Q: What surface of the target does the binder cover?

A: A patch of strands and loops, rich in aromatic side chains, on a DUF1080 domain-containing protein from Planctomycetota. The binder is a nanobody, numbered sequentially along its chain rather than by an antibody scheme. All structures and outcomes here are computed predictions, not measurements.

Q: These are the sequences. Target: MDNRGGWILNLISGYNRREDSLPTPTRDNNMRMSVISLFLLLVFSQKPIQAMEPSLDLSGRWPSGFWRSDTSGHRGPLRANFRQQDNGNYRVIFYGRFWGVIPFRYGVTLEVTGHQGDRVLMSGSSRLGPILGTFTYQAEANATDFQATFNSRREYGVFNLKRD

Starting binder: QVQLQESGGGLVQAGDSLRLSCAASGRTISNFAMGWFRQAPGKEREFVAASGRRTYYADSVKGRFTISRNNAKNTVYLQMNSLKPEDTAVYYCVALELAYNDYGDVIPSPEYWGQGTQVTVSS

In silico complex, binder last:
């Protein structure tokens, strides 16, 4: 296990990409690029499933989960509170602990970018100043499970949350 | 850049006390959470104690160990009382720089680790 200080950055940063790919969809943000099945994403109607599916609202408490740095292998507990904004996006406050004991909280806005089956797809980014740069987030959730990756230049990792 | 140097380790008997020191250089520790981890042979590193805005202890050491710091001397201490053989480990000082954005969120920062000092508690 690598214990450089990078794992604290892993909660907010992970992998920093500074360039878009080419005319075909790229892997950076949403621009990043739909990674997968790019052209499925391109033919992707991007049209959200109209209200044909039950409305999914992620708002409320997500009382358990974990964060993990895939750069260093460190992990810790995670919980969150989601609030849906008027535009349909989510303001999310994550609560976790460094070293298993020192509490932190971290806020991010996740933009809803689409829907796939029972899942809401989301992305976000945060600029943490000129030295740390930009962190990007790709997330998906259904009513009970939330998964996200975070990326920056040096660090990447995951957040997982659950609720009943 | 912070350099951490532990001292005060050694061989003691069960029931003894020992005080570890961690001298920091390069930067002042006033903005850091300071902590102690330990690693016994064949085990993973485990958290022992931390001094940030509050102090924190692993359950296995509560009531026996006390972390303290002297910011003016740029030093953190671990007072270890009532030592047991299971406290035998290499003890590492660690520093975590805490930064806050304008909204009060904690922004992660690098950790800095010392080289460790051996504590051996014989039966």
């Amino acid at each position: 296990m690598d214990n450089r200080g990078g794992w604290i950055l892993n909660l907010i940063s992970g992998y920093n990409r500074r360039e878009d790919s080419l005319p075909t969809p790229t892997r950076d943000n949403n621009m990043r690029m739909s990674v997968i099945s790019l052209f499925l994403l391109l033919v992707f109607s991007q049209k959200p499933i109209q209200a044909m599916e039950p409305s999914l609202d992620l708002s409320g408490r997500w009382p358990s989960g974990f964060w993990r740095s895939d750069t260093s292998g460190h992990r810790g507990p995670l919980r969150a509170n989601f609030r849906q904004q008027d535009n349909g996006n989510y303001r999310v406050i994550f609560y976790g602990r460094f070293w298993g004991v020192i509490p932190f909280r971290y806020g991010v806005t996740l933009e809803v970018t689409g829907h796939q089956g029972d899942r809401v797809l989301m992305s976000g980014s945060s600029r943490l100043g000129p030295i740390l740069g930009t962190f990007t987030y790709q997330a998906e959730a259904n009513a009970t499970d939330f998964q996200a990756t975070f990326n920056s230049r040096r660090e990447y990792g995951v957040f997982n949350l659950k609720r009943d | 850049q912070v350099q951490l140097q532990e001292s005060g380790g050694g061989l003691v008997q069960a029931g003894d006390s020992l005080r570890l020191s961690c001298a920091a250089s390069g930067r002042t520790i006033s903005n850091f959470a300071m902590g102690w981890f330990r690693q016994a042979p064949g085990k993973e590193r485990e958290f022992v104690a931390a001094s940030g805005r509050r102090t924190y202890y692993a359950d296995s050491v509560k009531g026996r160990f006390t972390i303290s710091r002297n910011n003016a001397k740029n030093t953190v201490y671990l007072q270890m009382n009532s030592l047991k053989p299971e406290d035998t480990a290499v003890y590492y000082c660690v520093a975590l720089e805490l930064a806050y954005n304008d909204y009060g969120d904690v922004i992660p920062s690098p950790e800095y680790w010392g080289q460790g000092t051996q504590v051996t508690v014989s039966s």

How do they meet?

A: Binder framework and CDR residues gather around target Trp99, while CDR3 lies against target Phe98 and runs along the strand carrying Arg105.

Q: My colleague thinks Ser109Ala binds more poorly than the starting design. Do the predictions agree?

A: No, predicted binding is comparable. The CDR3 serine has no steady target contact, and alanine only grazes target Leu132 in a shifted pose. The starting sequence remains the working design.

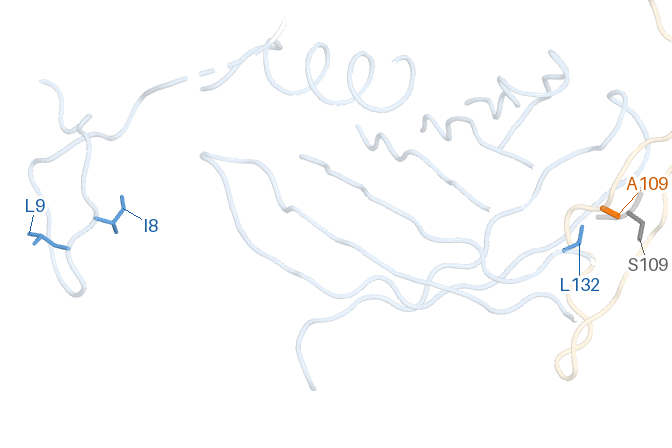
Ser109Ala near target Ile8, Leu9 and Leu132, with the old side chain gray, the new one orange and target residues blue. Each close-up shows one of several predicted models, with close polar atoms joined by dashes; the text counts only contacts that most of the models share.

Q: Is Tyr56Leu/Asp105Leu/Pro108Arg/Ser109Leu tolerated?

A: No, predicted affinity falls sharply, and no reliable pose emerges. The set removes CDR2 Tyr56, which rests on target Val101 and Ile102, and CDR3 Asp105, which forms a salt bridge with target Arg105. Leucine cannot replace that charge, but the blame cannot be assigned to one mutation.

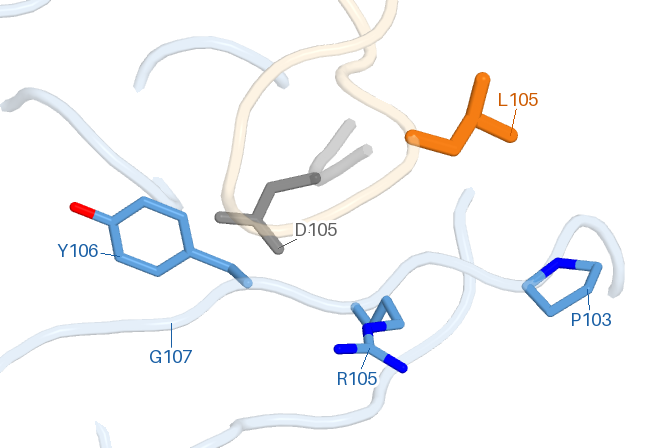
Asp105Leu laid onto the earlier pose, with target Pro103, Arg105, Tyr106 and Gly107.

Q: Ala33Leu would impair recognition of the target. True?

A: Not true; predicted recognition stays steady. In CDR1, alanine touches target Trp99, and leucine also reaches Phe98 and Ile102. The pose shifts, however, bringing binder Arg27 near target Arg154, and their repulsion may offset the added packing. Alanine stays.

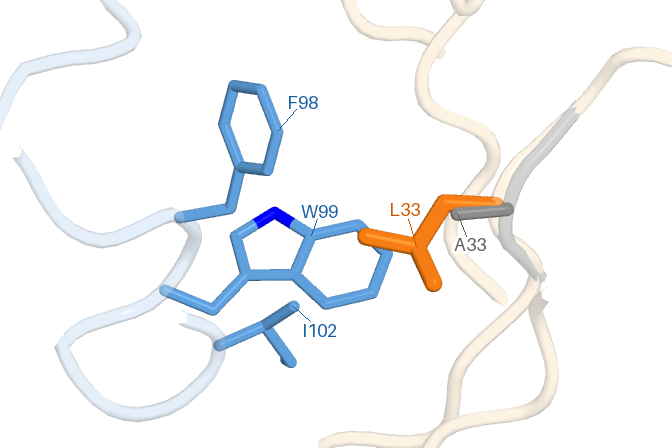
Ala33Leu with target Phe98, Trp99 and Ile102, the old binder laid onto the new pose.

Q: Would Val106Thr hurt the binder's grip?

A: No, it is predicted to improve it, and it enters the working design. Both CDR3 residues lie against target Phe98 and Phe104 and hydrogen-bond to Arg105, backbone to backbone. Threonine keeps valine's branched shape and adds a hydroxyl. The pose shifts, but the unchanged contacts do not explain the gain.

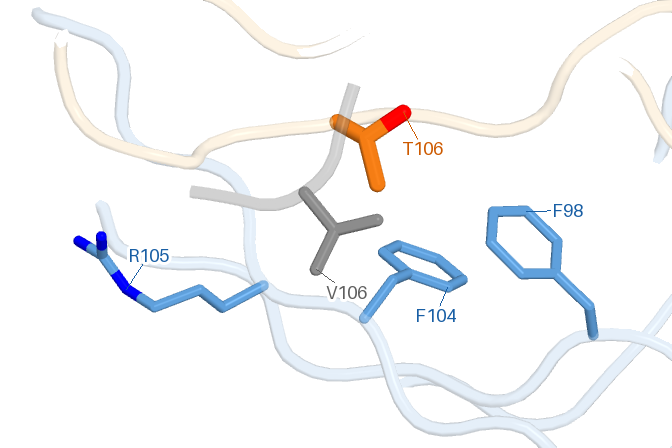
Val106Thr with target Phe98, Phe104 and Arg105.

Q: Does Pro110Gly lose affinity?

A: No, it gains predicted affinity and is carried forward. Proline touches target Glu155, whereas glycine has no lasting contact, and binder Trp113 leaves target His74 as the pose moves. Lost contacts hardly explain a gain; perhaps a freer backbone lets CDR3 settle better.

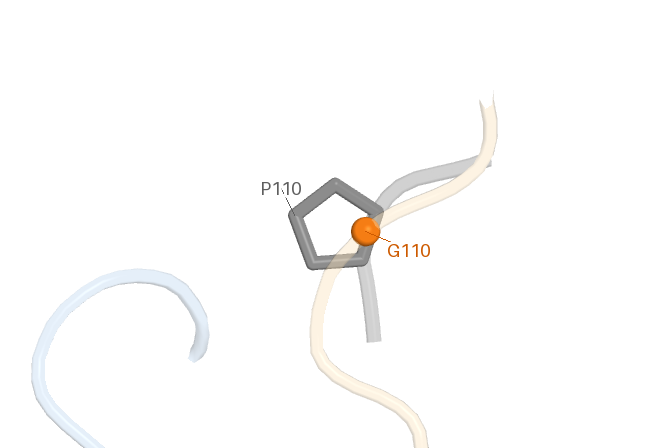
Pro110Gly, the old binder laid onto the new pose, with no target residue close enough to draw.

Q: Is Ala50Pro a stronger binder than the working design?

A: No, it is predicted to be weaker. This CDR2 alanine sits against target Trp99, and proline loses that contact. Binder Tyr56 also leaves target Ile102, although binder Leu98 picks it up. Proline, lacking a backbone NH, may distort the strand that supports this packing.

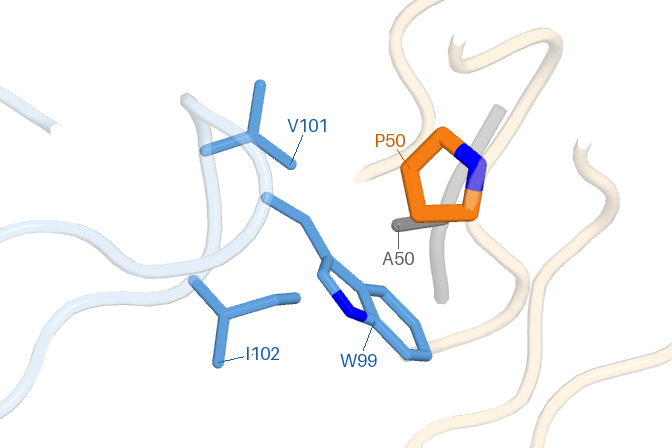
Ala50Pro with target Trp99, Val101 and Ile102.

Q: Does Ala33Met/Gly35Asp/Ala50Pro/Ser109Met bind more poorly, as my colleague suspects?

A: Yes, far more poorly in the prediction, which finds no dependable pose. Binder Gly35 and Ala50 border target Trp99, so the set puts a charge beside a hydrophobic ring and repeats the unfavorable proline. The methionines replace small residues near target Ile102 and Leu132. Their separate effects are unknown.

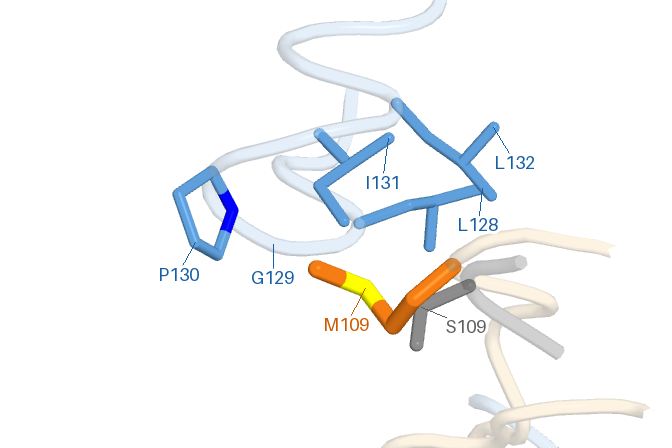
Ser109Met laid onto the earlier pose, with target Leu128, Gly129, Pro130, Ile131 and Leu132.

Q: Is Ser109Asn tolerated without loss of affinity?

A: Yes, with predicted affinity about unchanged. Serine now brushes target Ile131 and Leu132; asparagine also brushes Gly5 and Gly6, and binder Tyr112 meets target Asn3. These peripheral contacts seem to add little, and the mutation is not kept.

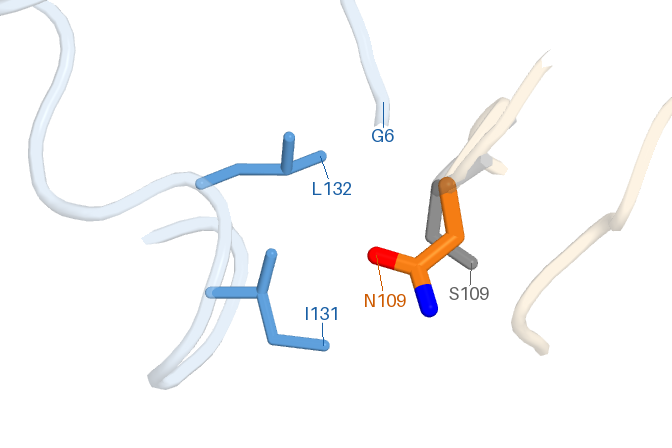
Ser109Asn with target Gly6, Ile131 and Leu132.

Q: Pro108Ala would impair recognition. Is that so?

A: Yes, predicted recognition suffers. The CDR3 proline rests on target Phe98 and Phe104, while alanine keeps only Phe98 in a shifted pose. The ring probably offers both a compact surface for aromatic neighbors and a restraint on the loop.

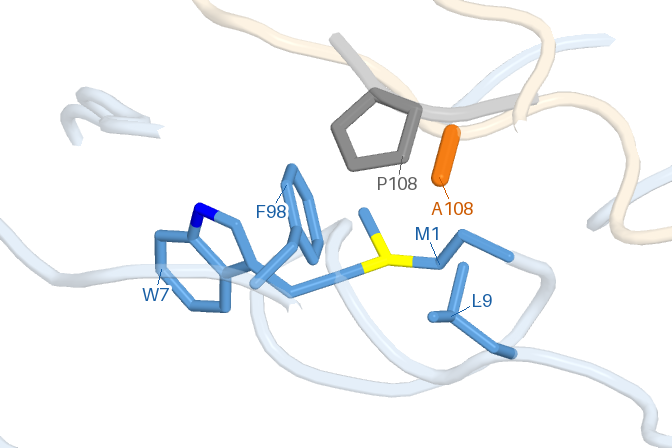
Pro108Ala with target Met1, Trp7, Leu9 and Phe98, the old binder laid onto the new pose.

Q: Would Tyr56Arg/Tyr103Ala/Gly104His/Glu111Arg loosen the grip?

A: Yes, predicted binding weakens greatly. CDR3 Glu111 hydrogen-bonds to target His74 and Trp99; arginine, which cannot accept those bonds, loses steady contact. Binder Arg56 bonds to the backbone of target Trp99 but gives up Ile102, and binder Phe47 leaves target Val101. Binder Ala103 gains a backbone bond to target Arg105, which His104 merely skims. The losses apparently dominate, though none is isolated.

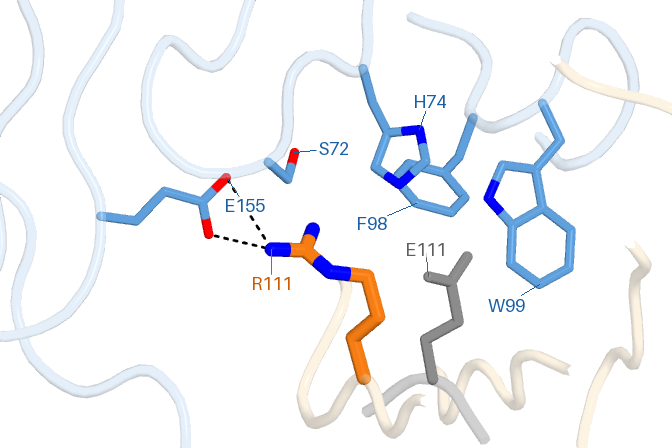
Glu111Arg with target Ser72, His74, Phe98, Trp99 and Glu155.

Q: Does Gly52Ser/Arg54Asn/Asp102Ser/Ser109Leu lose affinity?

A: No, predicted affinity rises, and all four join the working design. CDR2 Ser52 gains a glancing contact with target Ile102, and binder Leu109 grazes Leu132, much as serine does. Binder positions 54 and 102 have no steady contact before or after. The contacts leave the gain unexplained, and no single mutation can be credited.

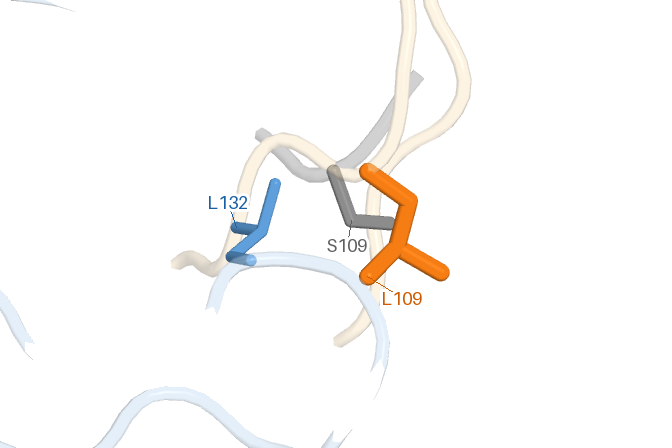
Ser109Leu with target Leu132.

Q: Is Asp105Glu stronger than the working design?

A: No, it is predicted to be weaker. Both acids touch target Tyr106 and bond to the Gly107 backbone, but glutamate's salt bridge goes to target Arg91 instead of Arg105. The pose shifts, and new packing on target His74 and Leu132 does not compensate. Side-chain length seems to matter even with the charge preserved.

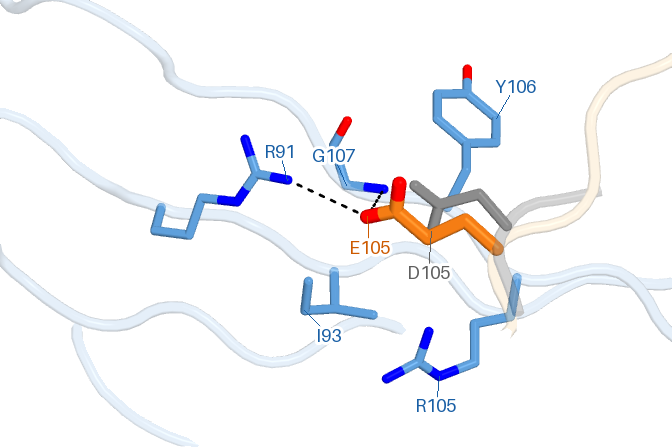
Asp105Glu with target Arg91, Ile93, Arg105, Tyr106 and Gly107.

Q: My colleague expects Leu109Ile to bind more poorly. What is your opinion?

A: Predicted binding is comparable. Either isomer only brushes target Leu132, so branching probably matters little at this edge of the interface. Leucine stays.

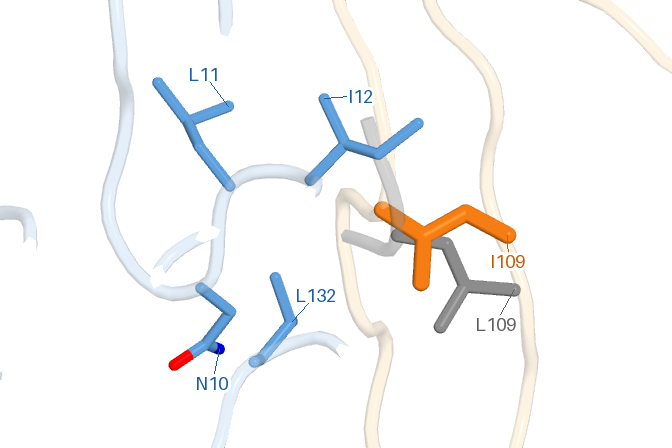
Leu109Ile with target Asn10, Leu11, Ile12 and Leu132.

Q: Is Pro108Tyr tolerated?

A: No, predicted affinity is lost. Tyrosine lies on target Phe98 as proline does, but binder Glu111 stops packing against target His74. With alanine also unfavorable, proline's hold on the loop shape may matter more than side-chain size.

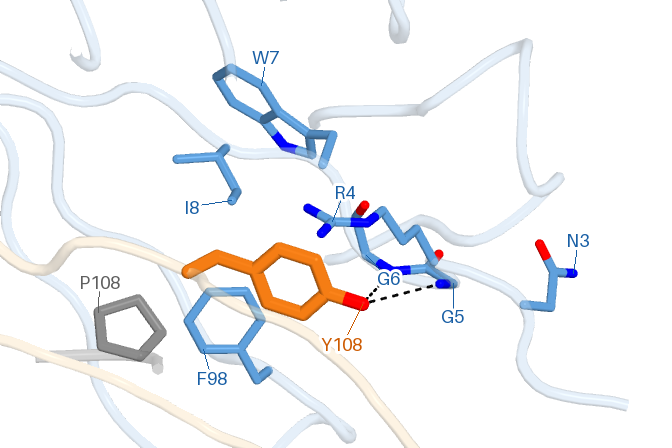
Pro108Tyr with target Asn3, Arg4, Gly5, Gly6, Trp7, Ile8 and Phe98.

Q: Gly35Tyr/Tyr56Leu/Ala95Gly/Leu96Tyr would impair recognition. True?

A: True, and severely in the prediction. Binder Tyr35 meets target Val101 and Ile102, while Tyr96 trades target Phe98 and Trp99 for Ile8 and Ile102. Binder Leu56 only skims Val101. As the pose shifts, binder Phe47, Ala50, Val94 and position 95 all lose target Trp99. The new tyrosines plausibly crowd its pocket, though the four mutations are not separated.

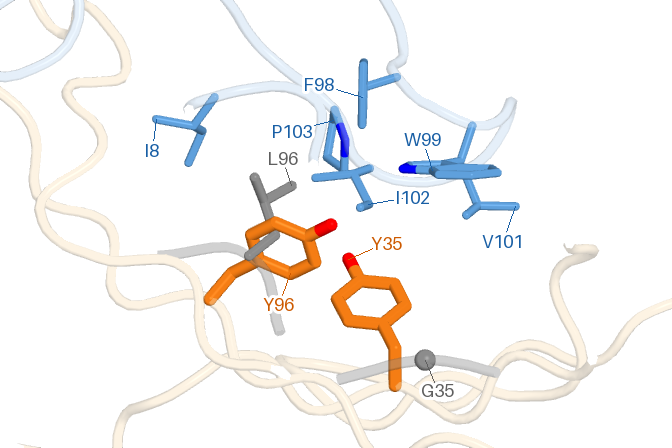
Leu96Tyr and Gly35Tyr with target Ile8, Phe98, Trp99, Val101, Ile102 and Pro103.

Q: Would Leu96Val/Gly104Gln/Thr106Met/Pro108Met hurt the grip?

A: Yes, predicted binding is much weaker. Binder positions 96, 104 and 108 keep their partners. Met106 adds packing on target Phe98 but lacks the side-chain bond that Thr106 by now makes to the target Arg105 backbone. The pose moves, binder Leu98 leaves target Phe98, and Glu111 loses its bond to Trp99. The damage may be shared among these CDR3 changes.

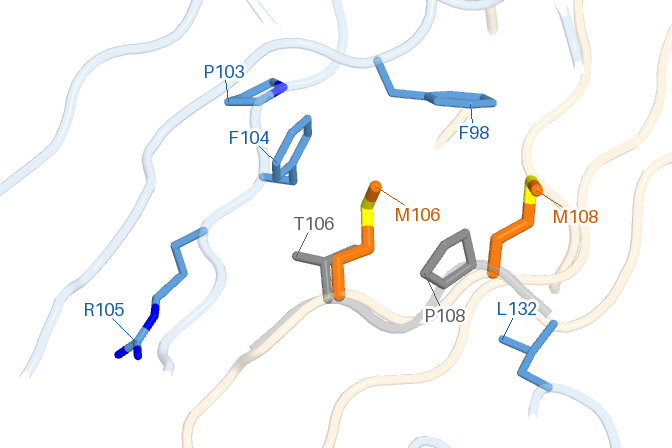
Thr106Met and Pro108Met with target Phe98, Pro103, Phe104, Arg105 and Leu132.

Q: Which design is best overall?

A: The one carrying Gly52Ser/Arg54Asn/Asp102Ser/Val106Thr/Ser109Leu/Pro110Gly. It is predicted to bind far better than the start, with moderate confidence in the modelled interface.

Its sequence: QVQLQESGGGLVQAGDSLRLSCAASGRTISNFAMGWFRQAPGKEREFVAASSRNTYYADSVKGRFTISRNNAKNTVYLQMNSLKPEDTAVYYCVALELAYNSYGDTIPLGEYWGQGTQVTVSS

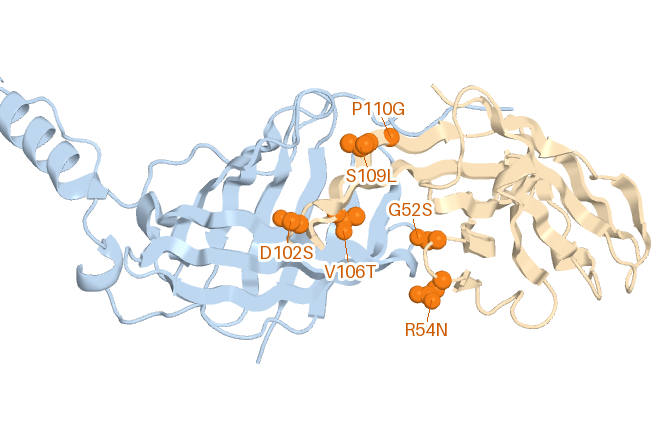
The final complex, target pale blue and binder pale orange, with side chains that differ from the start as orange spheres.

Q: What does this target want from a binder?

A: The predictions favor a hydrophobic pocket for target Trp99, built from binder Phe37, Phe47, a small Ala50, Val94 and Leu96, with Glu111 accepting hydrogen bonds from target Trp99 and His74. Binder Leu96, Leu98 and Pro108 cover target Phe98, and aromatic Tyr56 covers Val101 and Ile102. Along the target strand, they favor the short acid Asp105 for the salt bridge to Arg105, and Thr106 to pack on Phe104 and bond to the backbone. Binder position 110 does better as glycine than proline, while 109 accepts varied side chains.

They disfavor proline at binder position 50, replacing Pro108 and lengthening Asp105. On evidence from combined mutations only, they also argue against bulk or charge at binder position 35, beside the tryptophan, and against reversing the charge of Glu111.